Side-chain edits in a nanobody directed at a Corynebacterium helix-turn-helix protein

The target was a helix-turn-helix protein from Corynebacterium, possibly a single domain of it: MAGHPRRKPDTYGLEIAAQMRSVLAAHNLRQRRVAELTSISTSQLSQYFRGEKSPTVDEFIEICIAMDIPPQEVFTKAIETVAARHRQIPGVEAYGATQRMMTGRS

The starting binder was this nanobody, numbered sequentially along its chain: EVQLVESGGGLVQTGDSLRLSCAASGSTSIPASMAWFRQAPGKQRELVARVFITGRADYADFAKVRFTISRDTAKQTVYLQMSSLRPEDTAVYYCAVTVRRRDYWGQGTQVTVSS

In silico complex, binder last:
């Protein structure tokens, strides 16, 4: 029996996709080049980079190696970006923001 | 700097098998892709096979049945098992790897298949 469909990306999955797109731009990389260096089709890579579908952990690692970026850096940047977003809205708390809220950390 | 050392080439007869090896040294980064190319005299260099971190491989049409590519990540080594060799397989075989977005090439190993 086939497993159930992969869940659509949400808050962190969408931000991880955004960070991966940022790496493409920073490294002047085309998705086609990433496809040449991975076992992932260009069609599937496009969905991953647009945030329409999340890669598996193994696919994520493969993509990061192809782009020459540590995968932990992508995760860290995504978490920090989401946390920073929530600090801009008074009364809304992100994970880890409560102790620093109202202290003016930018 | 990544250095590639190919081995396993030589002179064999039609129908023989050979196993080519290529060891990558000089980097601690895992190659995203490892591949074999070949170039016969007077012809353009062509892809034989490429293998990814996952172990999945892409083959040129001529290689799909008779050749098998594999990699040993611990040794940073790629292999090409060639079976049922034919005179038209005579060429210099080159190892190629991509490490940290850079492509590296070996010096090549000669494979000669006599009738």
């Amino acid at each position: 029996m086939a497993g159930h469909p992969r869940r659509k990306p949400d808050t962190y999955g969408l931000e991880i996709a955004a960070q991966m797109r940022s790496v493409l731009a920073a490294h002047n990389l085309r998705q086609r080049r990433v496809a040449e260096l991975t076992s992932i089709s260009t069609s599937q890579l496009s969905q991953y980079f647009r945030g329409e579908k999340s890669p598996t952990v193994d696919e994520f690692i493969e993509i990061c190696i192809a782009m020459d970026i540590p995968p932990q850096e992508v995760f860290t940047k995504a978490i920090e970006t989401v946390a920073a977003r929530h600090r801009q809205i008074p009364g809304v708390e992100a994970y880890g923001a409560t102790q620093r809220m109202m202290t003016g950390r930018s | 700097e990544v250095q590639l050392v190919e081995s396993g080439g030589g002179l064999v007869q039609t129908g023989d098998s050979l196993r080519l090896s290529c060891a990558a040294s000089g980097s601690t980064s895992i190659p995203a892709s490892m591949a074999w190319f070949r170039q016969a005299p007077g012809k353009q260099r062509e892809l034989v096979a490429r293998v990814f971190i996952t172990g999945r491989a892409d083959y040129a049409d001529f290689a799909k049945v008779r050749f098998t590519i594999s990699r040993d990540t611990a040794k940073q080594t790629v292999y090409l098992q060639m079976s049922s060799l034919r005179p038209e397989d005579t060429a210099v075989y080159y190892c190629a790897v991509t490490v940290r977005r850079r492509d590296y090439w070996g010096q090549g190993t000669q494979v000669t298949v006599s009738s």

All structures and outcomes described here were predicted by computation, and none was tested in the laboratory.

1. With Arg101Leu in CDR3, the binder was predicted to bind the target more avidly. The arginine had lain against target Leu29, Met67, Asp68 and His27, and had hydrogen-bonded to the His27 backbone. Leucine gave up His27 but kept the other partners, while binder Ile53 lost contact with target Ile65. A compact hydrocarbon probably suited the nonpolar Leu29 and Met67 better than a long, charged side chain did. This variant became the current lead.

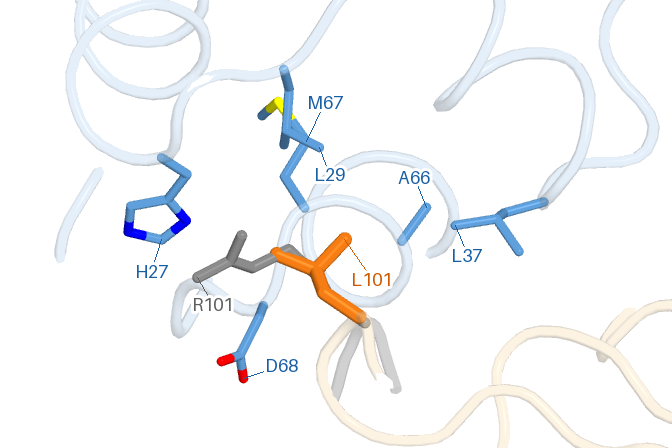
Arg101Leu beside target His27, Leu29, Met67 and Asp68, with the old side chain in gray, the new one in orange and target residues in blue. Here and below, any dashes link polar atoms that lie close in one sampled model; the text follows the consensus of the predictions, so the two can differ.

2. The combined effect of Ser33Ala in CDR1 and Arg56Lys and Asp58Asn in CDR2 was an improvement in predicted target engagement. Ser33 had only grazed target Leu37, whereas alanine settled against it, a plausible pairing of nonpolar groups. Lys56 retained the arginine's contact with target Ser39, and binder position 58 had no lasting contact with either side chain. The gain could not be assigned to any one edit, and all three were carried forward.

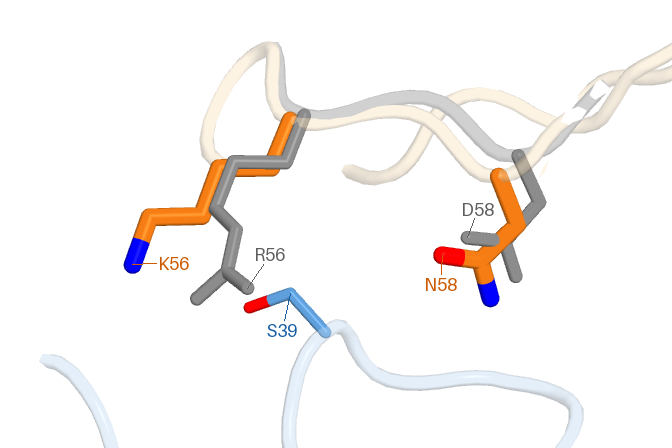
The binder edits Arg56Lys and Asp58Asn, shown with target Ser39.

3. For the Thr28Ser variant, the predicted affinity held roughly steady. Neither threonine nor serine at this CDR1 position made a persistent contact with the target, so removing a methyl group presumably mattered little. The current lead was retained.

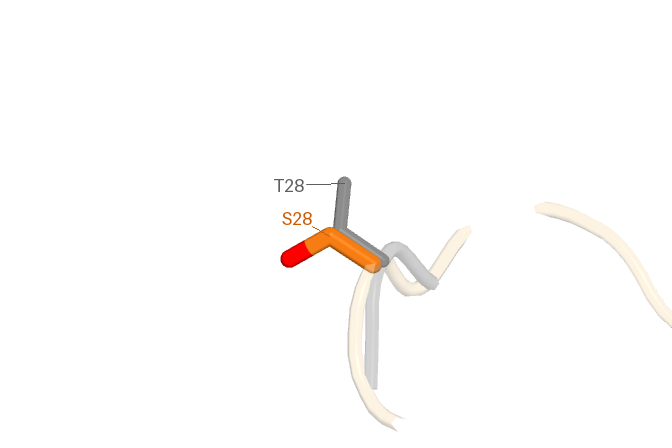
Thr28Ser, with no target residue near enough to be drawn.

4. Three edits were made together: Ile53Ala and Lys56Asn in CDR2, and Asp103Trp in CDR3. The predicted outcome was a steep decline in binding, and the variant could not be placed reliably on the target. In the current lead, Ile53 had rested against target Glu62, Lys56 had touched target Ser39, and Asp103 had formed a salt bridge with target Arg33. Tryptophan cannot form that charge pair, and the other replacements shortened their side chains, so any of the edits could have contributed. None was kept.

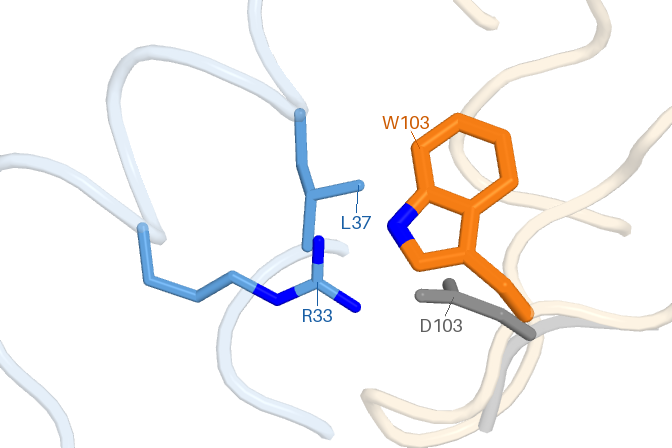
Asp103Trp near target Arg33 and Leu37, with the variant superimposed on the earlier design's pose.

5. Under Arg50Lys in CDR2, predicted binding was essentially unaffected. The arginine had made only glancing contact with target Glu36, while lysine donated a hydrogen bond to that residue's backbone. The new bond brought no clear benefit, perhaps because it merely replaced bonds to water, and the current lead kept Arg50.

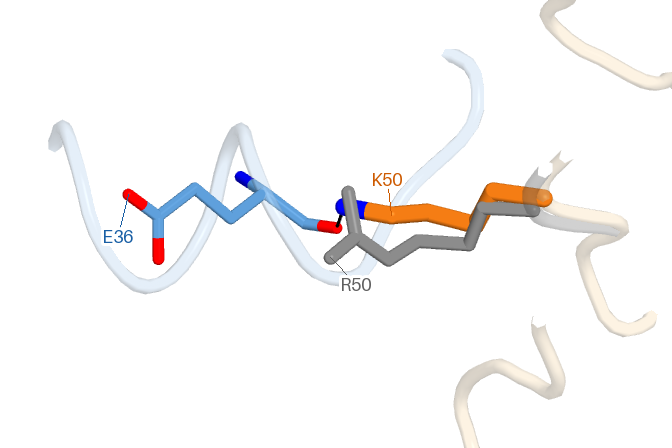
Arg50Lys beside target Glu36.

6. With Phe52Ile in CDR2, the binder was expected to bind far less avidly. Isoleucine reached the same target residues as phenylalanine, namely Leu37, Thr38 and Ser39, but the surrounding contacts shifted. Binder Ala33 left target Leu37, Ile53 moved from target Glu62 to Ile65, Thr54 lost a hydrogen bond to target Ser39, and Leu101 gained target His27. The broad, flat ring may have seated the binder in a way that a smaller, branched side chain could not. The edit was discarded.

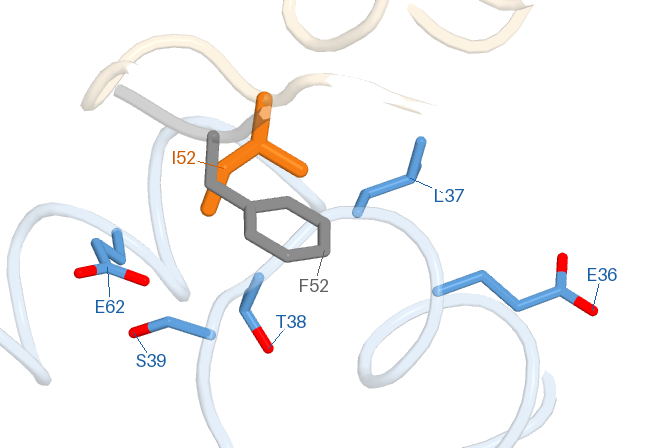
Phe52Ile beside target Leu37, Thr38 and Ser39.

7. Together, Ile30Leu in CDR1, Phe52Thr in CDR2 and Asp103Glu in CDR3 greatly reduced predicted engagement relative to the current lead. Thr52 held only target Thr38, giving up Leu37 and Ser39. Glu103 preserved the salt bridge with target Arg33, and Leu30 lost the isoleucine's marginal contact with target Ile65. Elsewhere, binder Ala32 and Ile53 gained Ile65, and the Thr54 hydrogen bond moved from target Ser39 to Glu62. Loss of the ring was the likeliest cause, given the preceding variant, although it was not isolated here. The edits were dropped.

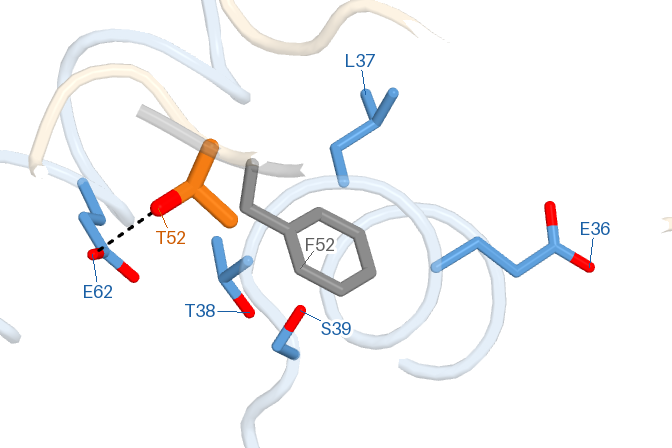
Phe52Thr with target Leu37, Thr38 and Ser39.

8. For the Leu101Thr variant, the computed affinity stayed about the same. Threonine kept target Leu29 and Met67, released Asp68, and added a backbone hydrogen bond with target Arg33. Binder Ala32 gained target Ile65, while Thr54 lost its bond to target Ser39. Continued contact with the nonpolar pair may explain why a smaller, partly polar residue was tolerated. The current lead retained leucine.

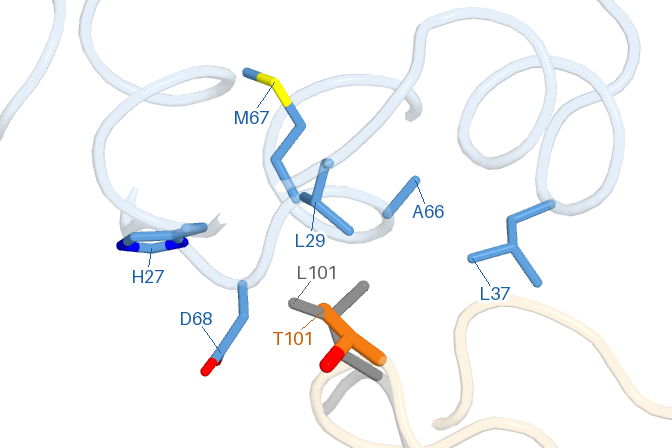
Leu101Thr near target Leu29, Met67 and Asp68.

9. The edit Ala33Asn was made in CDR1, and the predicted outcome was a decline in binding. Alanine had sat against target Leu37, whereas asparagine hydrogen-bonded to the backbone of target Glu36, and binder Ala32 took up contact with Leu37. A larger, polar amide apparently fitted this spot less well than a methyl group, despite the added bond. Ala33 was kept.

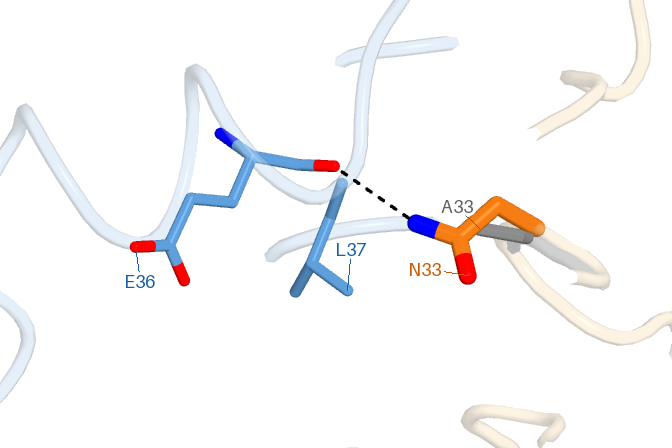
Ala33Asn beside target Glu36 and Leu37.

10. Under Ile53Val in CDR2, binding to the target was predicted to be better. Isoleucine had contacted target Glu62, while valine met both Glu62 and Ile65 on the same helix. Binder Ala32 also reached Ile65, and Thr54 gained contact with target Asp58 and exchanged its hydrogen bond to target Ser39 for one to Glu62. Removing a single carbon may have let CDR1 and CDR2 settle more closely against this helix. The variant became the current lead.

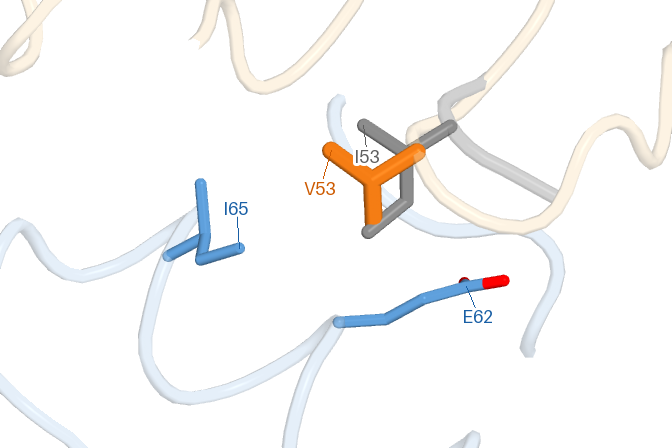
Ile53Val beside target Glu62 and Ile65.

11. With Ala32Tyr in CDR1, the binder was predicted to bind much less avidly, and no dependable arrangement of the complex emerged. Alanine had lain directly against target Ile65. A phenolic ring was probably too bulky for the space, although there were no reliable new contacts with which to confirm this. The edit was not adopted.

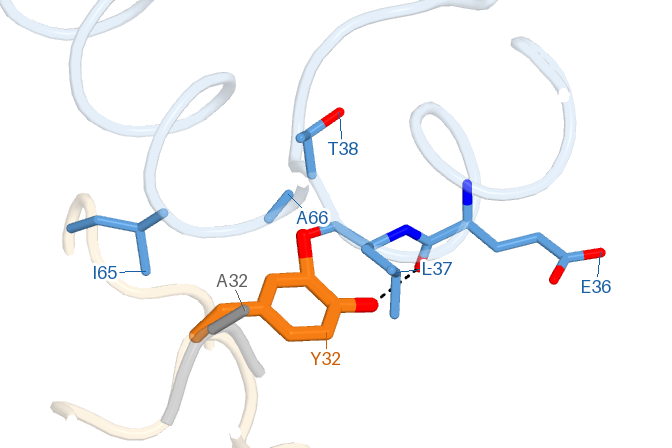
Ala32Tyr near target Leu37, Ile65 and Ala66.

12. The joint effect of Arg50Lys, Val53Phe and Thr54Ile, all in CDR2, was reduced predicted engagement. Lys50 again bonded to the backbone of target Glu36. Phe53 kept target Ile65 but lost Glu62, and Ile54 still touched target Asp58 and Glu62 but lacked the hydroxyl needed to hydrogen-bond to the latter. Binder Ala33 also left target Leu37. Because Arg50Lys alone had been neutral in an earlier lead, suspicion fell on positions 53 and 54, whose effects could not be separated. The current lead stood.

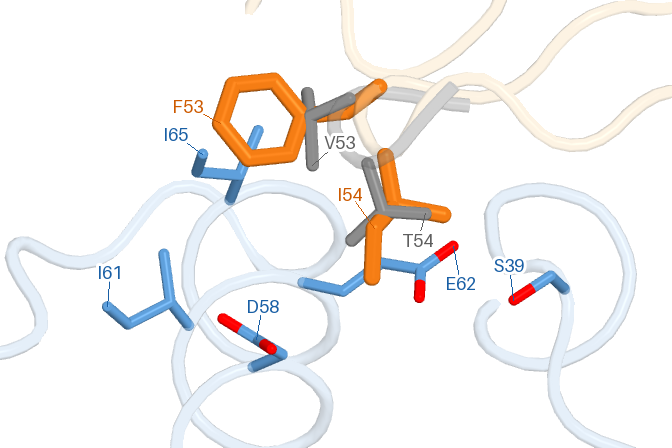
Val53Phe and Thr54Ile beside target Asp58, Glu62 and Ile65.

13. For the variant combining Phe52Ile and Thr54Val in CDR2 with Leu101Ser in CDR3, the predicted affinity fell sharply, and the binder's position on the target was uncertain. The edits removed the ring that had covered target Leu37, Thr38 and Ser39, the hydroxyl that had bonded to target Glu62, and the hydrocarbon that had met target Leu29, Met67 and Asp68. Phe52Ile had been very damaging alone, so little could be concluded about the other two. All were set aside.

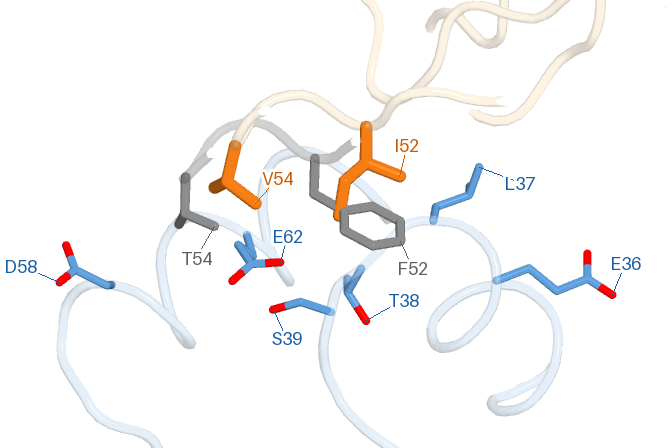
Phe52Ile and Thr54Val near target Leu37, Thr38, Ser39, Asp58 and Glu62.

14. The binder received Phe52Leu and Lys56Arg in CDR2 and Arg100Gln in CDR3, and the computed outcome was a large decline in binding. Leu52 kept target Thr38 and Ser39 but lost Leu37, as did binder Ala33. Arg56 touched target Ser39 just as lysine had, and binder Arg50 gained a hydrogen bond to the target Glu36 backbone. The uncharged Gln100 remained against target Asp68 but could not reproduce the arginine's salt bridge. Both the weaker hold on Leu37 and the missing charge pair were plausible causes, and the edits were not retained.

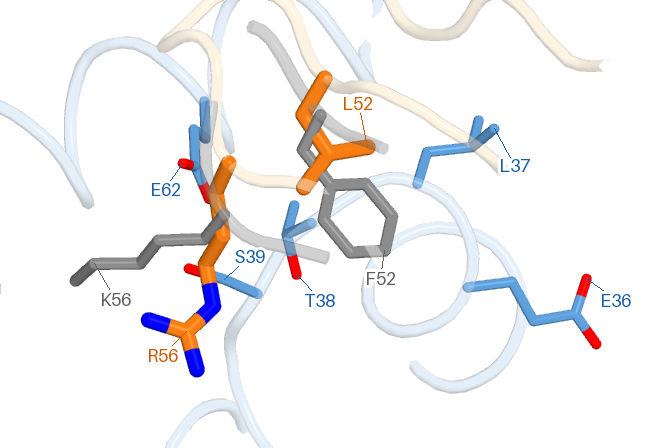
Phe52Leu and Lys56Arg with target Leu37, Thr38 and Ser39.

15. Under Arg50Ile, Val53Met and Thr54Tyr, all in CDR2, predicted binding was worse. Ile50 only brushed target Glu36, like the arginine before it, and Met53 kept both target Glu62 and Ile65. Tyr54 stayed against target Asp58 and Glu62, but hydrogen-bonded to the Asp58 backbone in place of Glu62. Binder Ala32 lost target Ile65. The larger side chains at 53 and 54 may have held the binder away from the helix, though no edit was isolated. The current lead was unchanged.

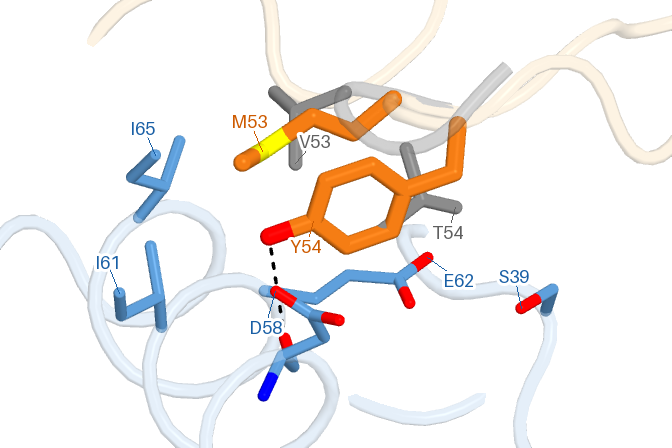
Val53Met and Thr54Tyr beside target Asp58, Glu62 and Ile65.

16. With Leu101Phe in CDR3, the binder was expected to bind less avidly. Phenylalanine kept the leucine's contacts with target Leu29, Met67 and Asp68 and added His27, so the contacts alone did not explain the decline. Since leucine and threonine had fared comparably, while the larger arginine and phenylalanine each fared worse than leucine, the site appeared to prefer a side chain of modest size. Leu101 was kept.

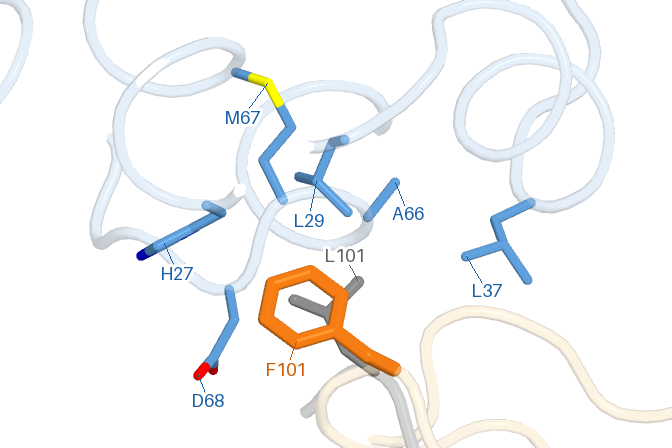
Leu101Phe beside target His27, Leu29, Met67 and Asp68.

17. The effect of Phe52Ile, now made alongside Val53, was a large reduction in predicted engagement. Isoleucine again retained target Leu37, Thr38 and Ser39, and binder Leu101 gained target His27. However, binder Ala33 lost target Leu37, Val53 lost target Glu62, and Thr54 lost target Asp58. A similar result in two backgrounds strengthened the inference that the ring supported the fit of its neighbors. Phe52 remained in the current lead.

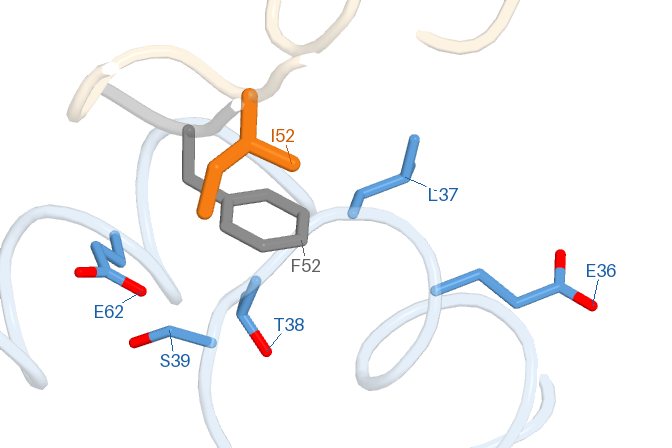
Phe52Ile with target Leu37, Thr38, Ser39 and Glu62.

18. For the Ala32Val variant, the predicted affinity declined steeply. Valine at this CDR1 position touched target Leu37 and Ala66 in addition to the alanine's partner, Ile65. At the same time, binder Ala33, Val53 and Thr54 lost their respective contacts with target Leu37, Glu62 and Asp58. Taken with Ala32Tyr, this suggested a tight space in which even two extra methyl groups could wedge the surfaces apart. The edit was discarded.

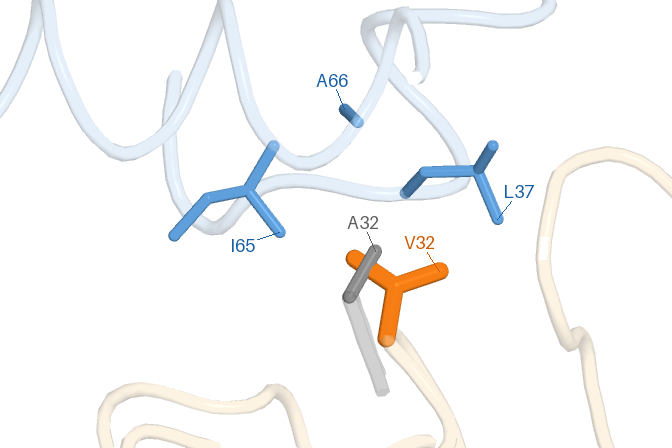
Ala32Val beside target Leu37, Ile65 and Ala66.

The best design overall was variant 10, which carried Ser33Ala, Ile53Val, Arg56Lys, Asp58Asn and Arg101Leu. Its interface was modelled with confidence, and it was predicted to bind far better than the starting nanobody.

Its sequence was: EVQLVESGGGLVQTGDSLRLSCAASGSTSIPAAMAWFRQAPGKQRELVARVFVTGKANYADFAKVRFTISRDTAKQTVYLQMSSLRPEDTAVYYCAVTVRLRDYWGQGTQVTVSS

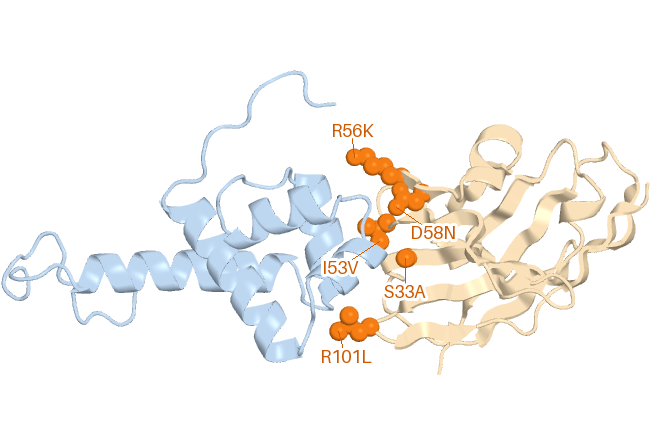
The whole final complex, with the target in pale blue, the binder in pale orange and the side chains that differ from the start as orange spheres.

The predictions favored a binder that fitted closely around target Leu37 and Ile65. Binder Phe52 lay across target Leu37, Thr38 and Ser39, and every variant that replaced its ring fared far worse. Alanine was preferred at binder position 32, against Ile65, and at position 33, which met Leu37 together with Thr98. Against the target helix bearing Asp58, Glu62 and Ile65, the best arrangement was a small, branched valine at binder position 53 and a threonine at 54 that could hydrogen-bond to Glu62. Binder position 101 called for a modestly sized, uncharged side chain against target Leu29 and Met67, with leucine and threonine serving about equally.

The favored design also kept salt bridges from binder Arg100 to target Asp68 and from binder Asp103 to target Arg33, as well as Lys56 against target Ser39, although none of these was tested in isolation. Conservative edits at binder positions 28 and 50 made little difference. The predictions argued against added bulk at 32 and 101, a polar amide at 33, loss of the ring at 52 and, less certainly, larger side chains at 53 and 54. An extra contact or hydrogen bond was not in itself an advantage, and on this target the predictions favored preserving the close fit of the neighboring residues.